Side-chain changes in a minibinder against a nucleoside diphosphate kinase regulator

The target is the nucleoside diphosphate kinase regulator from Alphaproteobacteria.

Target sequence: MPSPNLFPAVTLSSDDYVRLLGLAATSAASEPDVSDYLGAELERAMVVRSGEVMPTVVAMNARVTFRNEATGRVRTVTLVYPSEADLAAGKVSVLTPIGAALIGVAEGHSICWYTRSGEAKTLTVLEVEK

Starting binder sequence: HLSPKEIEKKKKEAIAGAPVIKEKIKKIYKKLKGNPKRQELVVEFLDDLIKFFHKQKGLYYELLSKERQEKLKQELLDFMKKQ

Folding the sequences together gives this model.
């Protein structure tokens, strides 16, 4: 089970927060590790009013360009709720390791976590488009 | 594009799903015991959360009658008031 990183609290709009809280609470059976990780982030989240989230912060439905620091690979995805996932269209569910790591992170910031084997995983957010 | 037969099927599915969605939202609210600010957000966004879970389940909330929609919401509000 990956442990939550000690990053500063992520920033979420109120409506994204409530939806994500609901997903984390009700997906524990099907996606237990991701659900636990997201739940821990939500406990520490900075929740702001809709429209007060800076455009450089990863929000739901944003297009996010990020770098996997272990491989140097750069990817662009659209972060979506699970029912809208479509890998062929580049729509990645927030209920995935990558999706849960990206939500609420600002451009230029990195998220680091450890796998069960102790391997560090780091993603750096390069660009957020609305 | 849905035929009358398909609409009736989807309506029955939404009716059957409403109790499941009600229980999910109750669970969320109970999990936030001790955090009244976060519980208030569940109340504030209750309509959105009901619609959101219908969508995640492939259910058509809008096919529920207004009376059924209001009953579901009122039952949740009554539950939260008793907490």
């Amino acid at each position: 089970m990956p442990s939550p990183n000690l990053f500063p609290a992520v920033t979420l709009s109120s409506d994204d927060y409530v939806r994500l809280l609901g997903l984390a609470a009700t997906s524990a059976a099907s996606e237990p590790d991701v659900s636990d990780y997201l739940g821990a982030e939500l406990e520490r989240a900075m929740v702001v009013r809709s429209g007060e989230v800076m455009p450089t912060v990863v929000a739901m439905n944003a297009r996010v360009t990020f770098r996997n620091e272990a491989t140097g690979r750069v990817r662009t995805v659209t972060l979506v709720y699970p029912s809208e996932a479509d890998l062929a269209a580049g729509k990645v569910s927030v209920l995935t390791p990558i999706g849960a790591a990206l939500i609420g992170v600002a451009e230029g910031h990195s998220i680091c976590w450890y796998t069960r084997s102790g391997e560090a995983k780091t993603l750096t957010v390069l660009e957020v488009e609305k | 594009h849905l035929s009358p037969k398909e609409i009736e099927k989807k309506k029955k599915e939404a009716i059957a799903g409403a109790p499941v969605i009600k229980e999910k939202i109750k669970k969320i609210y109970k999990k936030l015991k001790g955090n009244p600010k976060r519980q208030e957000l569940v109340v504030e966004f209750l309509d959105d959360l009901i619609k959101f879970f219908h969508k995640q389940k492939g259910l058509y909330y809008e096919l529920l009658s207004k009376e059924r929609q209001e009953k579901l919401k009122q039952e949740l509000l009554d539950f939260m008031k008793k907490q």

All structures and binding outcomes here are computed predictions, and none has been measured.

Does Leu49→Tyr make the binder less effective? Yes, predicted binding is weaker than for the parent, the best design so far, which for now is the starting sequence. Leu49, on the binder's second helix, rests against the target's Val18. With tyrosine, the candidate has no reliably modelled position on the target, perhaps because the ring is too bulky for this spot.

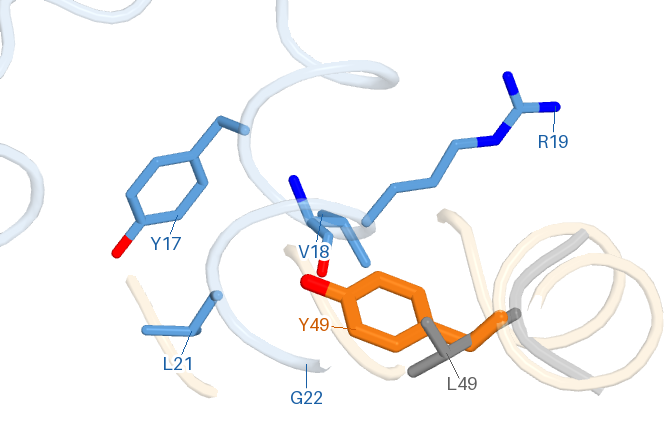
Leu49→Tyr overlaid on the parent's pose, with the old side chain in gray, the new one in orange and target residues, including Val18 and Gly22, in blue. Here and below, any dashes link polar atoms that lie close in one sampled model; the text counts only contacts that most of the models share.

If Leu41→Phe were the only difference from the parent, would binding stay the same? No, it is expected to decrease. The binder's Leu41, also on the second helix, lies against the target's Tyr17. Two aromatic rings can pair well, but this candidate's placement is uncertain, suggesting that leucine's smaller shape fits better.

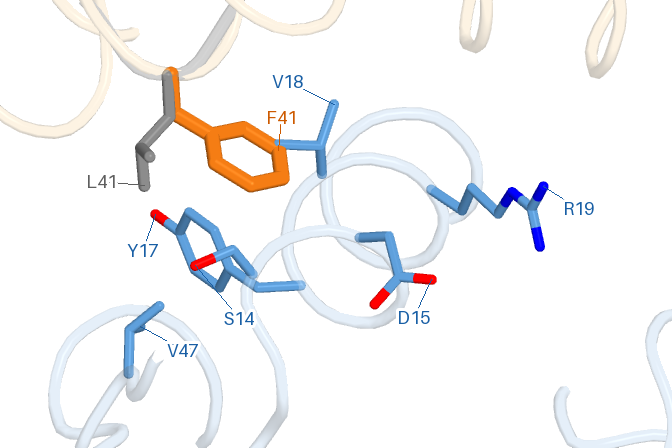
Leu41→Phe overlaid on the parent's pose, near target Ser14, Tyr17 and Val47.

Does Arg38→Phe make a better binder? No, it is predicted to make a worse one. From the second helix, Arg38 leans on the target's Tyr17 and hydrogen bonds both to it and to the backbone of target Leu42 and Ala45. Phenylalanine's side chain cannot form such bonds, which may contribute to the lack of a dependable modelled complex.

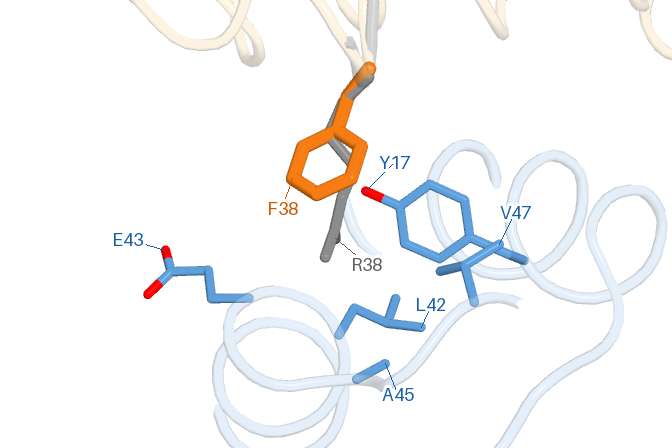
Arg38→Phe overlaid on the parent's pose, near target Tyr17, Leu42 and Ala45.

Does Gln56→Trp undermine what the parent does well? Yes, computed binding falls. Gln56, farther along the second helix, hydrogen bonds to the side chain and backbone of Ser83 in a target loop. No clear arrangement emerges with tryptophan, whose large ring is probably a poor substitute for a slim polar group.

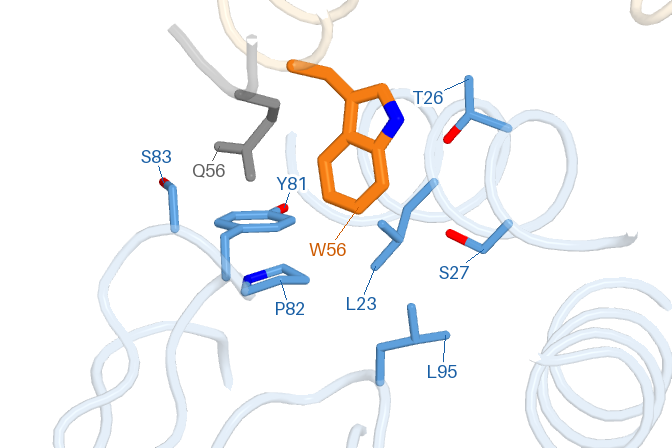
Gln56→Trp beside target Tyr81, Pro82 and Ser83.

How does binding shift, if at all, with Phe52→His? The prediction shifts downward. Phe52 on the second helix nestles against the target's Arg19, Leu23 and Tyr81. Histidine is smaller and more polar, so it may cover this patch less well, though the candidate's docking is too uncertain to show new contacts.

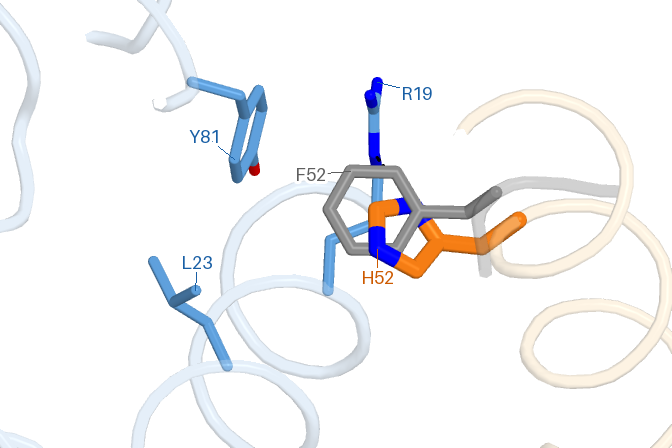
Phe52→His beside target Arg19, Leu23 and Tyr81.

Is Arg38→Tyr a favorable change for binding? No, it is modelled as unfavorable. Tyrosine offers a hydroxyl, but a rigid ring is unlikely to reproduce arginine's hydrogen bonds to the target's Tyr17 and nearby backbone. As with phenylalanine, the binder cannot be placed with any certainty.

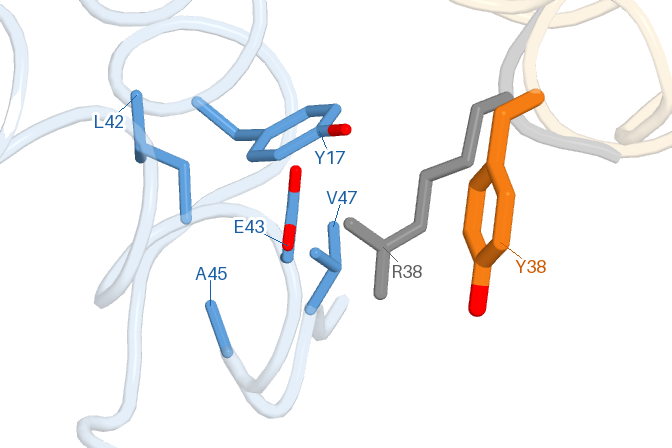
Arg38→Tyr overlaid on the parent's pose, near target Tyr17, Leu42 and Ala45.

Does Leu49→Gln leave the binder less effective? Yes, it is predicted to bind less well. Glutamine is close to leucine in size, but brings a polar amide to the contact with the target's Val18. The complex becomes uncertain, plausibly because valine's side chain offers that amide no hydrogen bond partner.

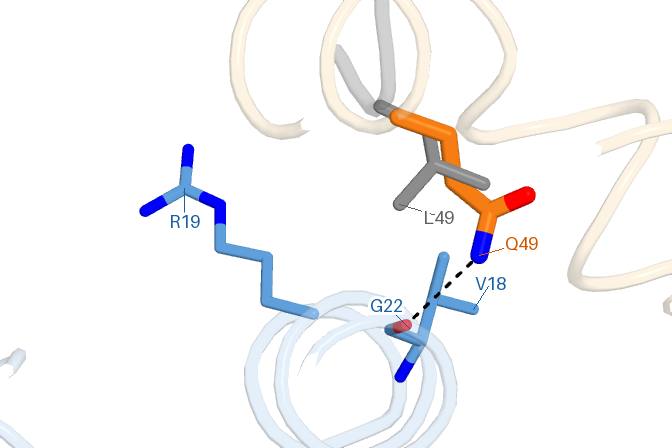
Leu49→Gln beside target Val18, Arg19 and Gly22.

Would binding hold steady if Leu49→Ile were the only change? No, predicted binding decreases. Isoleucine is just as greasy as leucine but branches closer to the backbone, and it too yields no trustworthy placement. The contact with the target's Val18, or the binder helix that presents it, seems sensitive to shape as well as polarity.

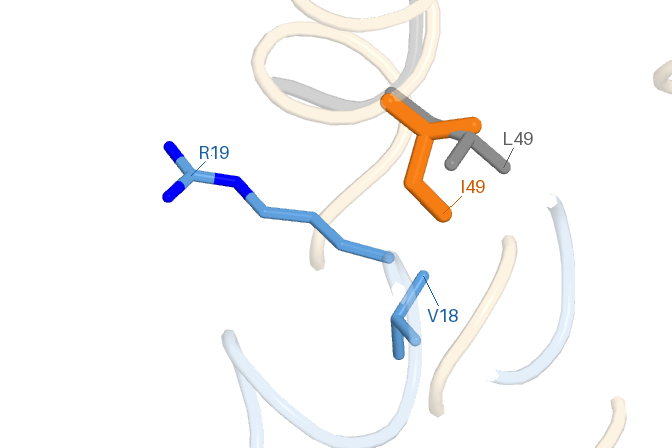
Leu49→Ile overlaid on the parent's pose, near target Val18 and Arg19.

Does Gln56→Glu make this a better binder? Yes, in the prediction it does, and this candidate becomes the parent. Glutamate keeps glutamine's hydrogen bonds to the side chain and backbone of the target's Ser83, and also sits snugly against that residue. A likely reason for the gain is that a charged carboxylate accepts hydrogen bonds more strongly than an amide of similar shape.

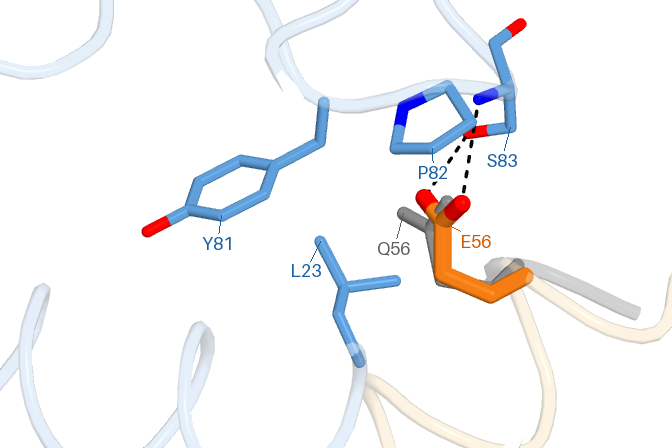
Gln56→Glu beside target Tyr81, Pro82 and Ser83.

Does Lys55→Trp undercut the new parent? Yes, predicted binding drops sharply. Lys55 on the second helix forms a salt bridge with Glu84 in the target loop. Tryptophan removes the positive charge and adds bulk, and either could explain why the candidate finds no convincing position.

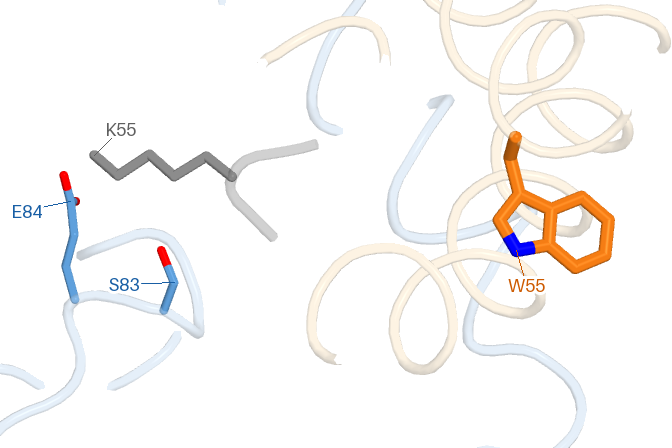
Lys55→Trp overlaid on the parent's pose, near target Ser83 and Glu84.

Which way, if any, does Leu49→Lys move binding? Computed binding moves far downward. Where leucine gives the target's Val18 a nonpolar partner, lysine introduces a charge that would be costly to bury. That explanation is an inference, since the new complex is too poorly defined to inspect.

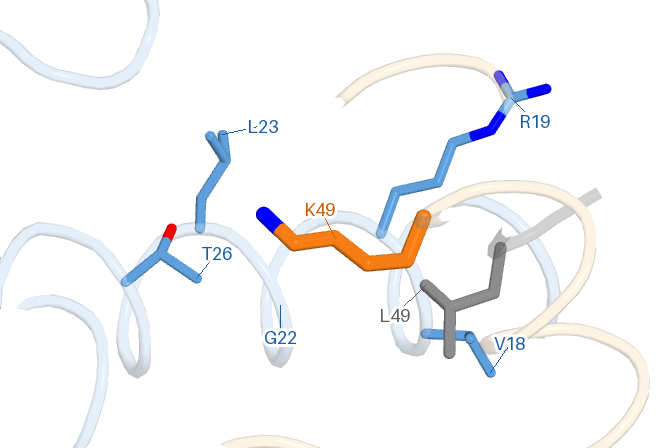
Leu49→Lys overlaid on the parent's pose, near target Val18, Arg19 and Gly22.

Is Glu56→Leu favorable for binding? No, it is predicted to be strongly unfavorable. Leucine's side chain cannot replace glutamate's hydrogen bonds to the target's Ser83, and the binder's placement becomes unreliable. Together with the tryptophan result, this suggests that the position needs a hydrogen bond acceptor.

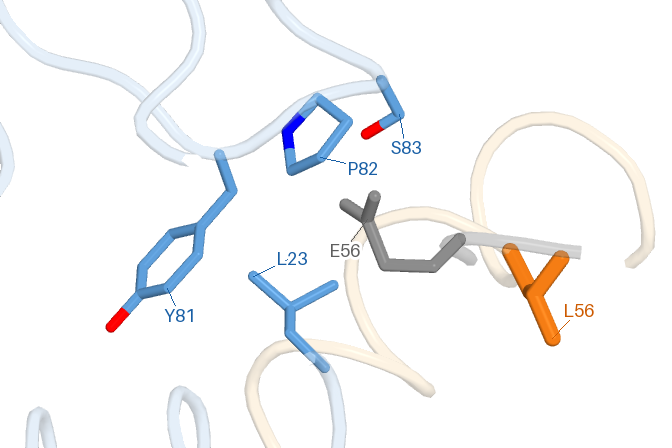
Glu56→Leu overlaid on the parent's pose, near target Pro82 and Ser83.

Does Phe45→His improve the binder? Yes, predicted binding improves greatly, and His45 joins Glu56 in the parent. Phe45, on the second helix, touches the target's Ser14, Asp15 and Val18. Histidine preserves those contacts and adds a hydrogen bond to Ser14. A polar ring appears to suit this partly polar patch better than a purely hydrophobic one.

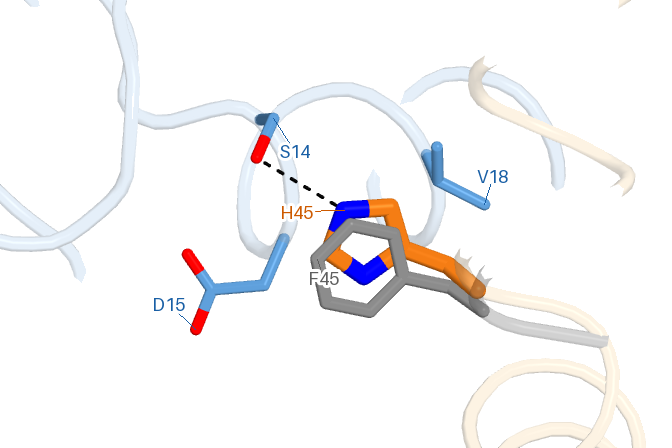
Phe45→His beside target Ser14, Asp15 and Val18.

If Arg38→Leu were the only difference from this parent, would binding be unchanged? No, it is expected to fall steeply. Leucine still touches the target's Tyr17, but the hydrogen bonds to that residue and to the backbone of Leu42 and Ala45 disappear. Ile28, on the binder's first helix, also loses contact with the target's Ala25. Both losses may contribute in this parent.

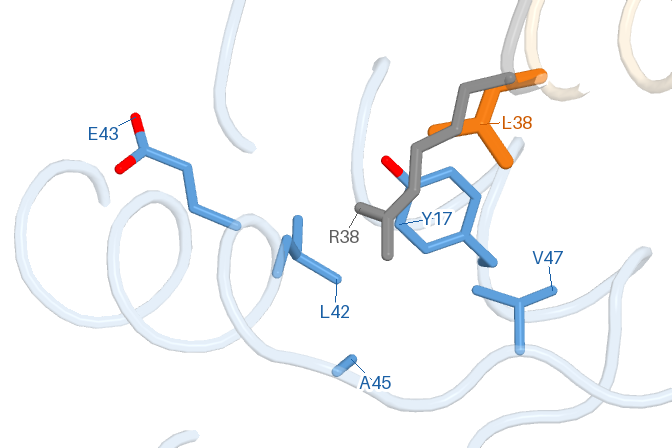
Arg38→Leu beside target Tyr17, Leu42 and Ala45.

Does Arg38→Trp give a better binder? No, the modelled result is far worse. Tryptophan keeps both the contact and a hydrogen bond with the target's Tyr17 and reaches its Leu21, but gives up arginine's bonds to the backbone. Elsewhere, binder Ile28 parts from target Leu21, and binder Phe53 from target Thr26. The large ring may gain its local contact at the expense of the wider fit.

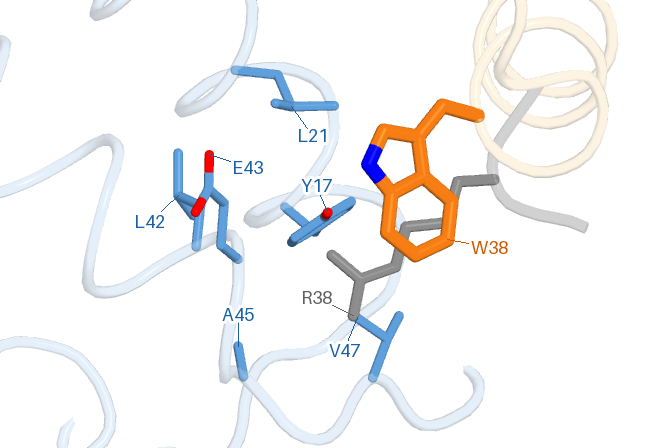
Arg38→Trp beside target Tyr17, Leu21, Leu42 and Ala45.

Does Phe53→Met undermine what the parent already does well? No, it is predicted to build on it, and Met53 is carried forward. Phe53 on the second helix meets the target's Gly22 and Thr26, whereas methionine meets only Gly22. Binder Leu32 also loses its packing against target Leu21, as does binder Lys55 against target Glu84. A flexible side chain might settle more easily over the glycine, but the contacts do not explain the gain.

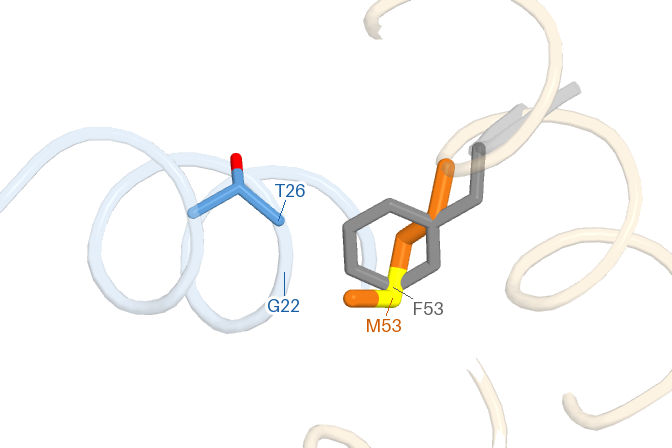
Phe53→Met beside target Gly22 and Thr26.

How does binding shift, if at all, when Arg38→Leu is made in the parent carrying Met53? Predicted binding stays about level, and the parent keeps its arginine. Leucine again gives up the hydrogen bonds, but now touches the target's Val47 as well as Tyr17, while the binder's Leu41 loses contact with both. The new packing may compensate, although the contacts do not settle why a change that was so costly alongside Phe53 is tolerated here.

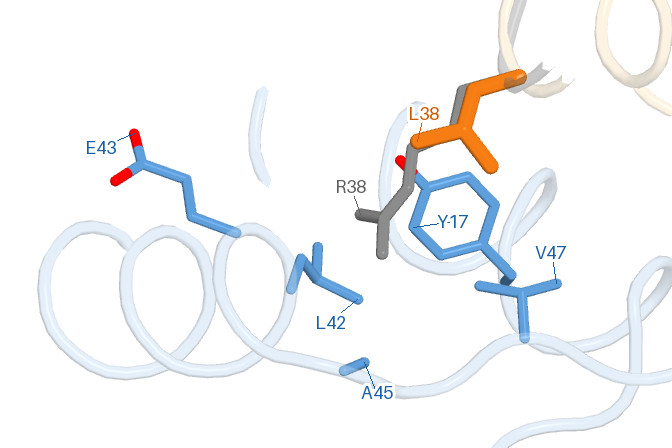
Arg38→Leu beside target Tyr17, Ala45 and Val47.

Is Met80→Phe a favorable change? It is computed to be roughly neutral, so the parent stays as it is. Position 80 lies on the binder's third helix, and neither side chain makes lasting contact with the target, which probably explains the indifference.

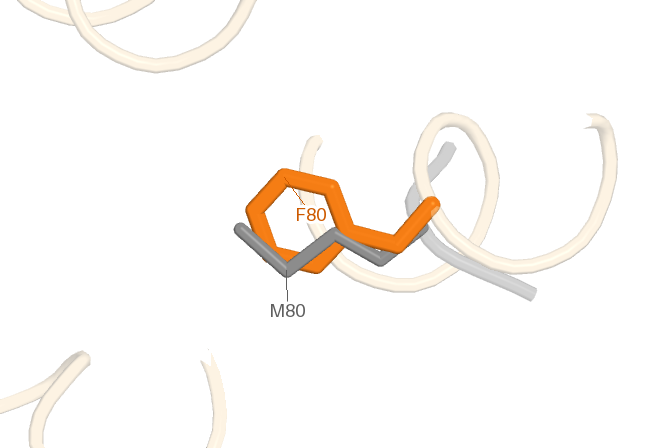
Met80→Phe, with no target residue close enough to be drawn.

The best design overall combines Phe45→His, Phe53→Met and Gln56→Glu. It has a confidently modelled interface and is predicted to bind far better than the starting sequence.

Final binder sequence: HLSPKEIEKKKKEAIAGAPVIKEKIKKIYKKLKGNPKRQELVVEHLDDLIKFMHKEKGLYYELLSKERQEKLKQELLDFMKKQ

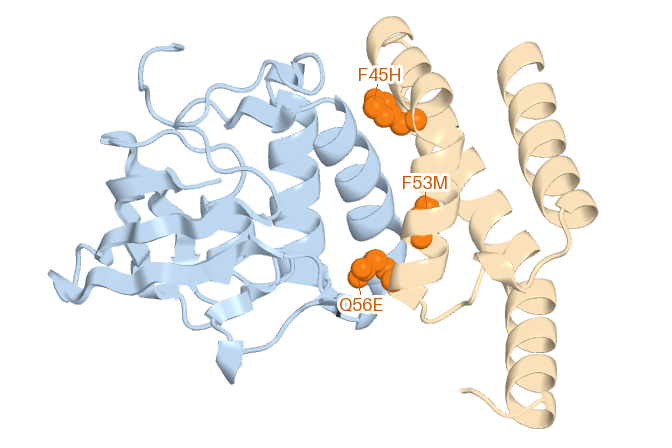
The whole final complex, with the target in pale blue, the binder in pale orange and the side chains that differ from the start as orange spheres.

Against this target, the predictions favor a binder whose second helix carries most of the interface, with nonpolar side chains at its center. That means leucine at binder position 49 against target Val18, phenylalanine at 52 against target Arg19, Leu23 and Tyr81, and methionine at 53 over target Gly22. At binder position 41, beside target Tyr17, leucine is preferred to phenylalanine.

Around that center, they favor well-matched polar groups: binder His45 for target Ser14, binder Glu56 for target Ser83, and binder Lys55 for target Glu84. The binder's Arg38 bonds to target Tyr17 and the nearby backbone, though leucine does about as well once Met53 is present. Binder Asp48 forms a salt bridge with target Arg19, but no candidate tests its importance.

On the binder, the predictions argue against aromatic rings at 38, 41 and 55, histidine at 52, and leucine or tryptophan at 56. They also favor leaving Leu49 alone, since every replacement tried there, even isoleucine, lowers predicted binding.